# A tyrosine and its charged neighbors: binding a prenyl-diphosphate phosphatase

A tyrosine stands out on the surface of the prenyl-diphosphate phosphatase from Methanosarcina, offering an aromatic ring in a site otherwise rich in charges. A 77-residue minibinder lays two helices across this site, reaching from the tyrosine to an acidic helix and an acidic loop. The structures and binding outcomes described here all come from computer predictions, not measurements.

Target sequence: MISEVDMDDNFLGLRARDEFYSGKHIHRASQLILLDPENRILLQKRSPGKFWFPNRYTYSVSGTVADESYEACIAREMLEEIGISVPFRRLFKIPCIRENKGAYHTIFSGRCSEEAASLIRHDLEEATSIEWVELEELHRAVKAEPGNYTPALREGIIKIFKEGCEKYLF

Starting binder: MEAELAELESLQRRLASLEGDYRDDQEYVRRYQAEGSPRAAKLVKHFRREMRRDRRHMRRVIRRIDAVLRRIRRLAS

This is the structural model for those sequences.
């Protein structure tokens, strides 16, 4: 069971996960921008076996929101997906919704020390690799090669640079 | 001690949730295998991957439960 929402991110209730593949339902997702001390973002390259957006780069941590808040989801997924926990804060929401199908994404940012970064262990079946990328390089890449990135990542990075990195990341 | 007991309860709920997800994914695999269409084959691969992910997450949660139980035992001694 995962959270279902309307077009305005109002909670409608819990729905069985498989129904989001066959019907027009909107779920919630939490996404993390994890930065190191040199302001590089950790990206995950999605496995070729993923149902949605295989082989594309996505956020540092991604999770589908169950019966929980966006914050509870990202805290839980951080431990489960990459094995560390860092303080984080909410940045903004991105509606990736078409014809009442898709997700509201809440984007978070957090920072890790070099020590914490060395402890990261990612799920090789979910992602073929992880990669630290400079923010300016990522901004150029999502515009030049949008097909290599998930829509939510591309949209989030573009928004951050358009409105100012200091507002969101520093 | 209250913090440790609350954490244990939260982790036990998370483990039960993951066990439920695993059982749901098993049922989805059985249903879509029986259907046999090309779309169903894609969903079978997807839900089998979800089952493996659920198992890995359950192992991580179990390790955290064990750690919390060790802390509780130390505080109670």

Each mutant is built on and compared with the template, the best design so far. Substitutions are always in the binder.

## Around the target's Tyr21 and Arg17

The binder's His46, on helix 2, hydrogen-bonds to the target's Tyr21 and rests against both that ring and the target's Phe51. With p.His46Gln, computed binding goes down, and the binder cannot be placed reliably. Glutamine can still form hydrogen bonds, so the missing ingredient may be histidine's flat ring.

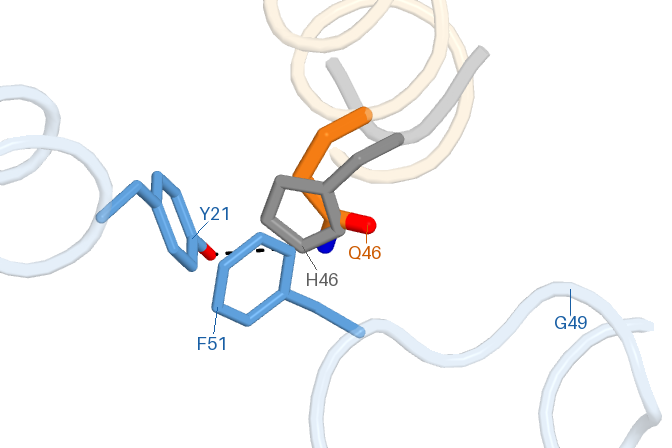
The p.His46Gln site, with the old side chain in gray, the new one in orange and the target's Tyr21, Gly49 and Phe51 in blue. Each close-up shows one of several predicted models, with close polar atoms joined by dashes; the text counts only contacts that most of the models share.

The next mutant pairs p.Asp21Glu with p.Arg52His. On helix 1, the binder's Asp21 has a salt bridge and a backbone hydrogen bond to the target's Arg17, while Arg52 on helix 2 pairs with the target's Glu125. The combination is computed to be unfavorable and leaves the binding mode uncertain. A longer acid could fit poorly, or a mostly neutral histidine could lose the attraction to Glu125.

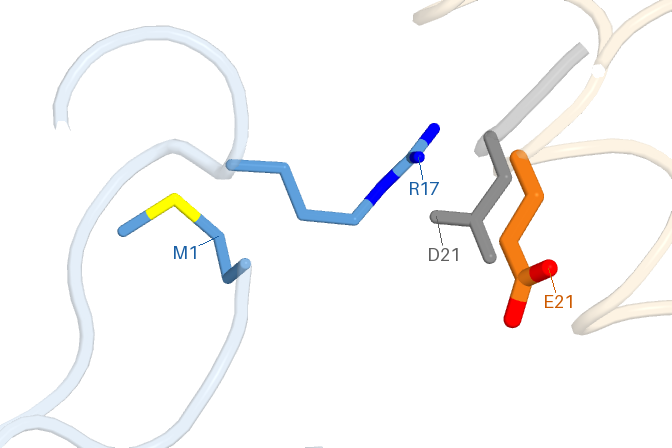
The p.Asp21Glu substitution beside the target's Met1 and Arg17.

Phe47, on binder helix 2, lies against the target's Asp18 and Tyr21. The substitution p.Phe47Ile is predicted to destabilize the complex. No dependable structure emerges, but a branched aliphatic side chain probably covers this patch less well than a broad ring.

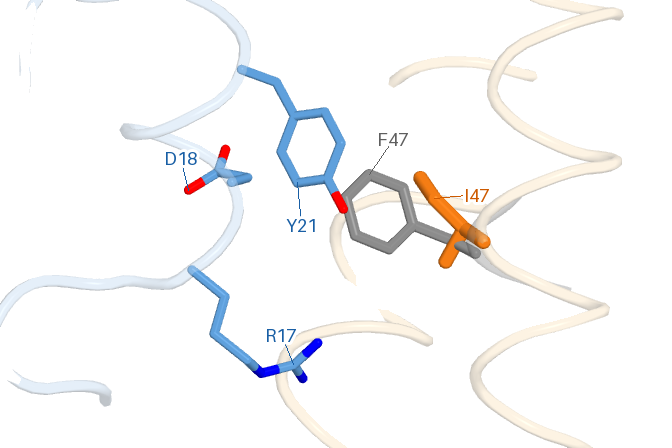
An overlay of p.Phe47Ile on the template's pose, near the target's Arg17, Asp18 and Tyr21.

## The two ends of the interface

The substitutions p.Arg14Tyr and p.Arg60Tyr change one arginine on each binder helix. Arg14 forms a salt bridge with the target's Glu80 while touching its like-charged Arg76, and Arg60 hydrogen-bonds to the target backbone at Glu80 and Arg121. Computed binding falls, with no clear docking arrangement. Removing positive charge near Glu80 is a plausible cause, though the two effects cannot be separated.

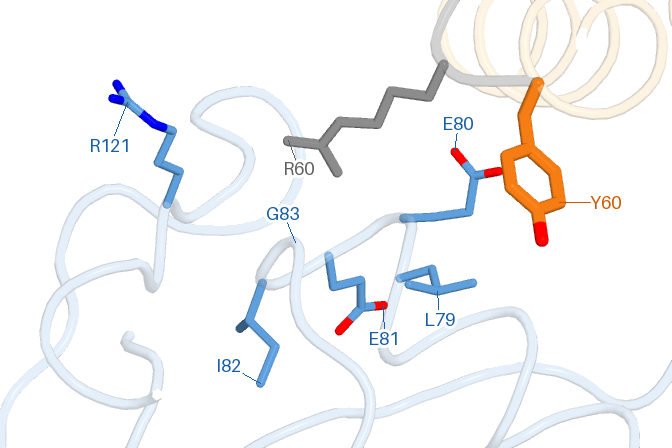
The p.Arg60Tyr substitution with the target's Leu79 to Gly83 and Arg121.

At the other end, Tyr28 on binder helix 1 leans on the target's Asp18. Enlarging it with p.Tyr28Trp is computed to be unfavorable. The new contacts are unresolved, but the double ring may be too bulky here.

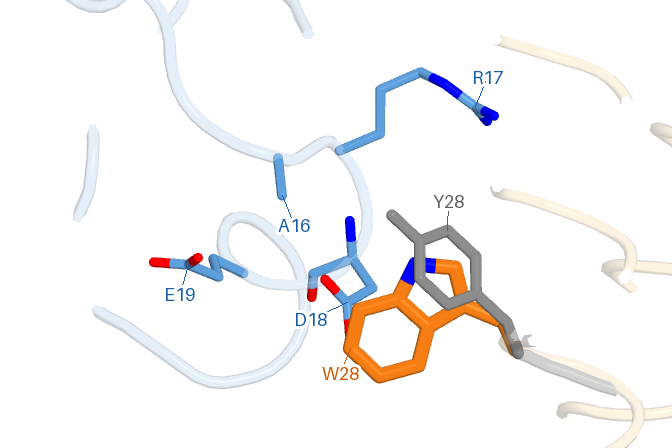
An overlay of p.Tyr28Trp on the template's pose, beside the target's Ala16 to Glu19.

Another mutant combines p.Arg14Lys, p.Arg39Ala and p.Arg52Ala. These binder arginines engage the target's Glu80, Tyr21 backbone and Glu125, respectively. Together the changes are predicted to destabilize the complex, and the binder's position becomes uncertain. Alanine cannot replace those polar contacts and lysine has a shorter reach, so any of them could contribute.

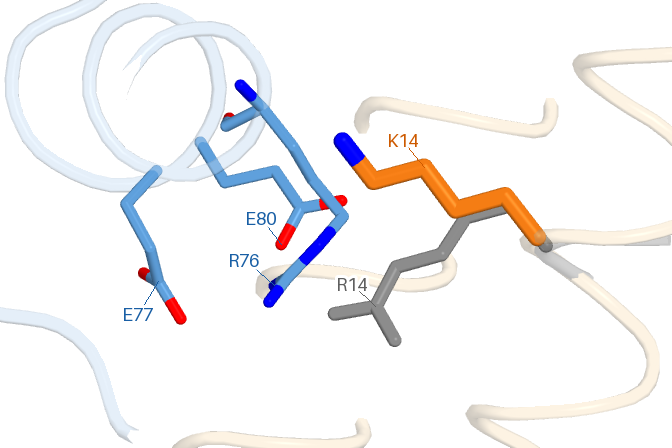
An overlay of p.Arg14Lys on the template's pose, near the target's Arg76, Glu77 and Glu80.

The substitution p.Tyr28Phe removes only the hydroxyl from the binder ring that touches the target's Asp18. Computed binding goes up, and this mutant becomes the template. Phe28 rests against the target's Arg17 as well as Asp18, suggesting that the plain ring settles more snugly in this background.

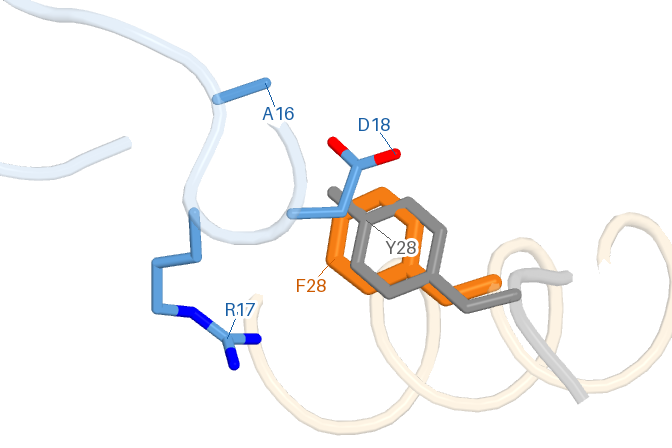
The p.Tyr28Phe substitution beside the target's Ala16, Arg17 and Asp18.

## The middle of helix 2 and the acidic loop

In this template, the binder's Arg53 forms salt bridges with the target's Glu77, Glu81 and Glu126. The change p.Arg53Val is computed to be unfavorable. Valine touches the target's Glu125 and Glu126 but cannot pair with their charges, and the binder's Arg56 also loses its bridge to Glu126. New contacts elsewhere, including a bridge from the binder's Arg49 to Glu125, apparently do not compensate.

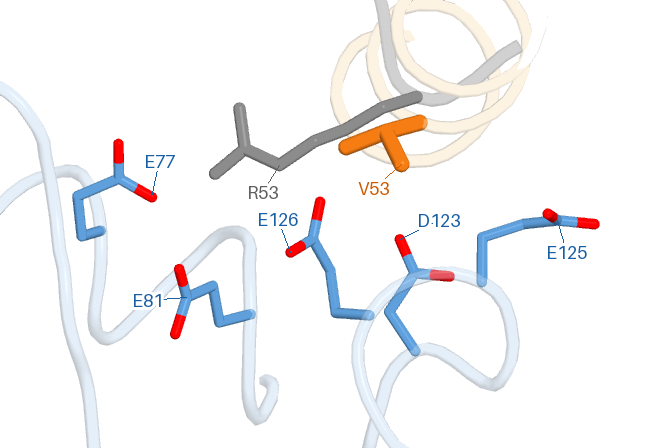
The p.Arg53Val substitution among the target's Glu77, Glu81, Asp123, Glu125 and Glu126.

Next come p.Arg52Pro and p.Arg56Glu. Both binder arginines pair with the target's Glu125, and Arg56 also reaches Asp123 and Glu126 in the same loop. Computed binding drops sharply, leaving no trustworthy model of the complex. Proline tends to disrupt helices and glutamate should be repelled by this loop, so either could be responsible.

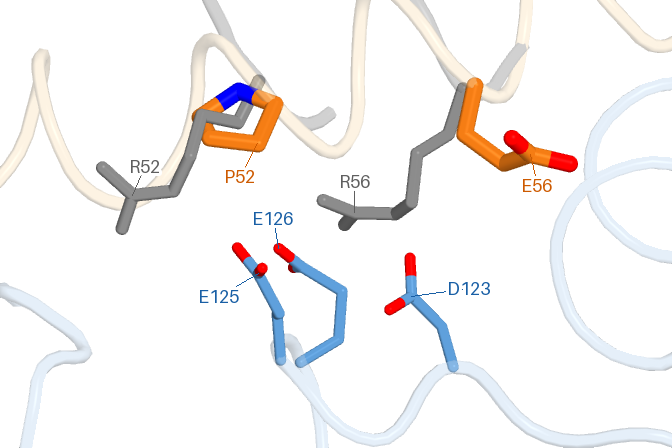
An overlay of p.Arg52Pro and p.Arg56Glu on the template's pose, facing the target's Asp123, Glu125 and Glu126.

The pair p.Phe47Leu and p.Arg53Ser alters the binder ring against the target's Asp18 and Tyr21, along with the arginine that bridges its Glu77, Glu81 and Glu126. This is predicted to destabilize the complex greatly, and the binder finds no definite placement. The earlier single mutants at these positions suggest that both ring coverage and charge pairing suffer.

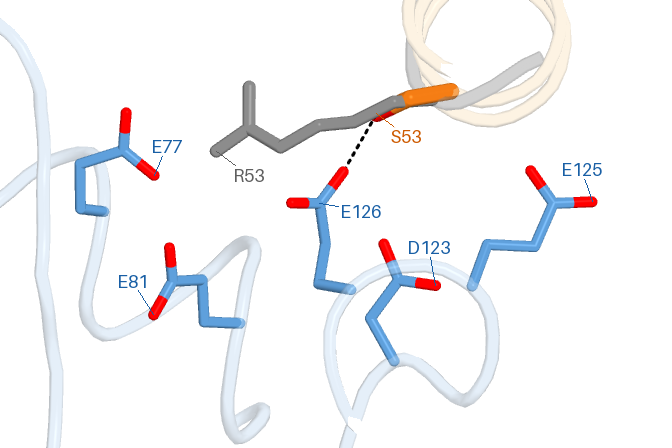
The p.Arg53Ser substitution with the target's Glu77, Glu81, Asp123, Glu125 and Glu126.

The substitution p.Phe47Ile returns, now with p.Arg64Val. The binder's Phe47 contacts the target's Asp18 and Tyr21, whereas Arg64 only grazes the target's Leu79. The result is computed to be strongly unfavorable, with no reliable geometry. Losing the ring probably matters again, but the template has changed since p.Phe47Ile was tried alone, so the larger drop cannot be pinned on Val64.

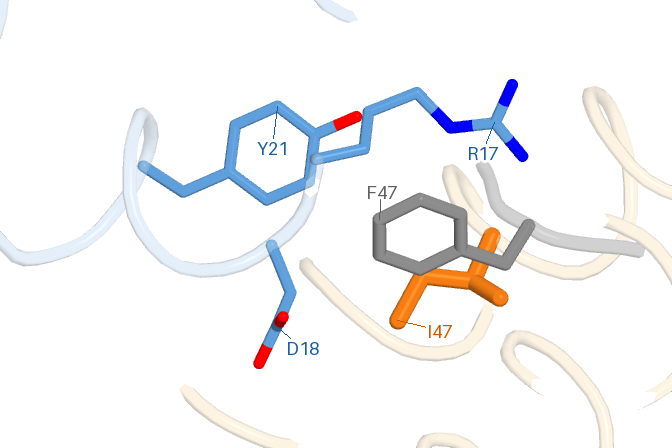
The p.Phe47Ile substitution beside the target's Arg17, Asp18 and Tyr21.

The binder's Glu50 sits near a like charge, the target's Glu126. With p.Glu50Tyr, computed binding goes down steeply and the docking becomes uncertain. The old contacts do not explain this, since removing a repulsion would be expected to help. Perhaps tyrosine is too large, or the acid usefully balances nearby positive charges.

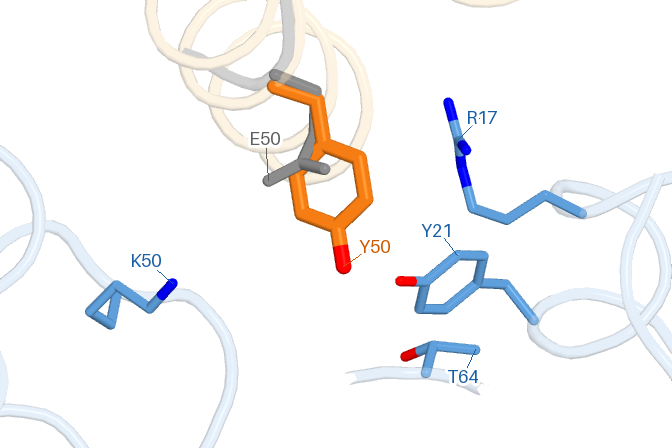
The p.Glu50Tyr substitution with the target's Arg17, Tyr21, Lys50 and Thr64.

## The rim at the target's Arg17 and Phe51

The following mutant joins p.Phe28Tyr to p.Lys42Leu. The binder's Phe28 lies against the target's Arg17 and Asp18, and its Lys42, on helix 2, touches the target's Phe51. Computed binding rises greatly, making this the template. Tyr28 keeps the ring contacts and adds a hydrogen bond to the backbone of Arg17, while Leu42 has no consistent contact with the target.

Because position 28 is tyrosine again, this design differs from the start only by Leu42, which points to leucine as the source of the gain. Direct contacts do not explain why. It may steady the binder's helices or help position neighboring side chains.

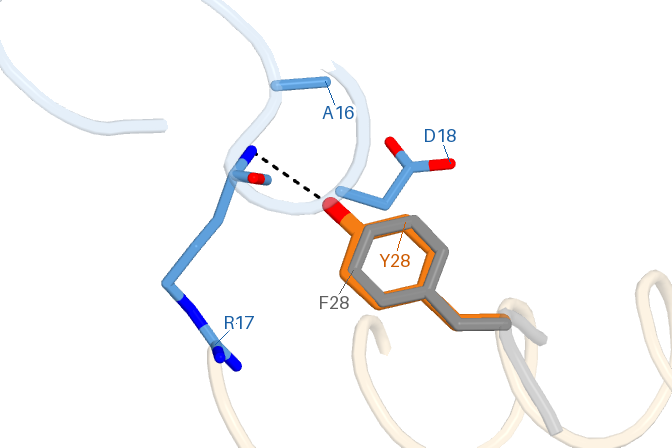
The p.Phe28Tyr substitution near the target's Ala16, Arg17 and Asp18.

## Across to the acidic helix and loop

Now p.Asp25Ser, p.Tyr28Phe and p.His57Arg arrive together. On binder helix 1, Asp25 pairs with the target's Arg17 and Tyr28 hydrogen-bonds to that residue's backbone. On helix 2, His57 hydrogen-bonds to the target's Glu80. The combination is predicted to stabilize the complex, and all three substitutions join Leu42 in the template.

Ser25 hydrogen-bonds to Arg17, and Phe28 keeps the ring contacts without the backbone bond. Arg57 forms salt bridges with the target's Glu77 and Glu80, despite the target's nearby Arg76, while the binder's Arg53 gives up Glu77. A long positive side chain seems well suited to this acidic helix, but its contribution is not isolated.

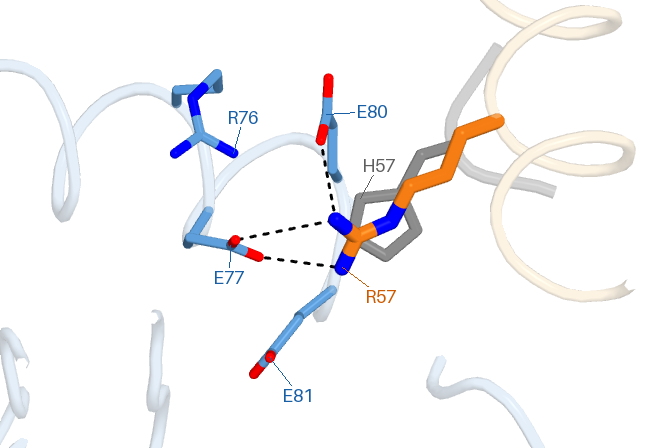
The p.His57Arg substitution facing the target's Arg76, Glu77, Glu80 and Glu81.

Another triple mutant carries p.Phe28Leu, p.Arg53Tyr and p.Arg57Glu. In the template, Phe28 covers the target's Arg17 and Asp18, Arg53 touches its Glu126 and lies near its Lys50, and Arg57 bridges its Glu77 and Glu80. The set is computed to be highly unfavorable and yields no convincing bound structure. Charge reversal beside the target's glutamates is a likely burden, although the other changes may also matter.

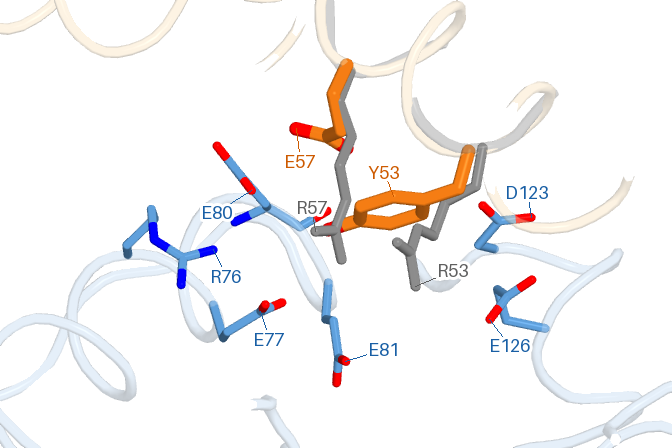
An overlay of p.Arg53Tyr and p.Arg57Glu on the template's pose, with the target's Arg76, Glu77, Glu80, Glu81, Asp123 and Glu126.

The binder's Arg56 now forms salt bridges with the target's Asp123 and Glu125. Introducing p.Arg56Leu lowers computed binding, so the template stands. Leucine makes no lasting contact with the target. The binder's Arg49 and Arg52 settle against Glu125, and its Leu42 against the target's Phe51, but this seemingly cannot replace the lost charge pairs.

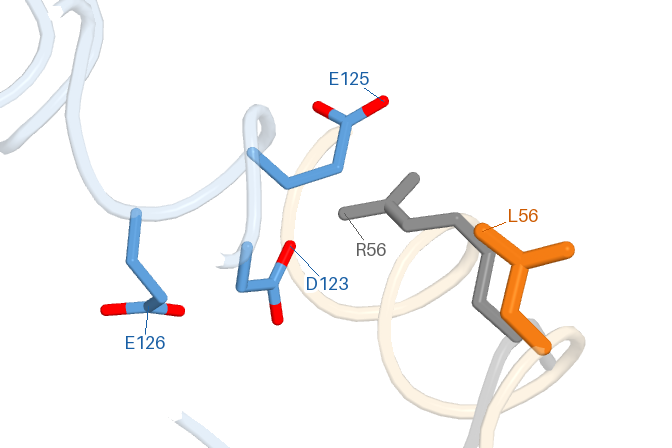
The p.Arg56Leu substitution beside the target's Asp123, Glu125 and Glu126.

## The interface as a whole

The best design of the series carries p.Asp25Ser, p.Tyr28Phe, p.Lys42Leu and p.His57Arg. Its computed binding is far above that of the start, and its interface is predicted with confidence.

Its sequence: MEAELAELESLQRRLASLEGDYRDSQEFVRRYQAEGSPRAALLVKHFRREMRRDRRRMRRVIRRIDAVLRRIRRLAS

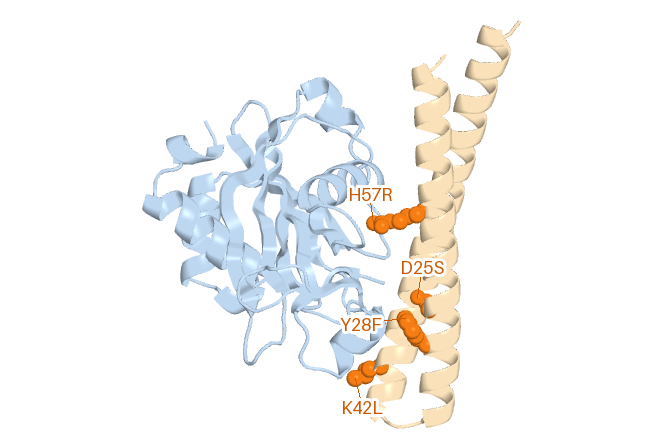
The whole complex, with the target in pale blue, the binder in pale orange and the side chains that differ from the start as orange spheres.

The predictions favor a binder that meets the target's Tyr21 region with rings: His46 and Phe47, with Leu43 alongside. Against the target's Arg17 and Asp18, they favor phenylalanine or tyrosine at binder position 28 over tryptophan. At position 42 they prefer leucine to lysine, possibly for indirect reasons. They also favor keeping the binder's Glu50, which pairs with the target's Arg17 in the best design.

Toward the target's acidic helix and loop, the predictions favor long, positive side chains. The evidence is clearest for the binder's Arg53 and Arg56, while support for arginine at 14, 52, 57 and 60 comes from combined substitutions. They argue against trading the central rings for non-aromatic side chains or replacing these arginines with neutral ones and, less directly, against placing proline in helix 2 or acids opposite the target's acidic patches.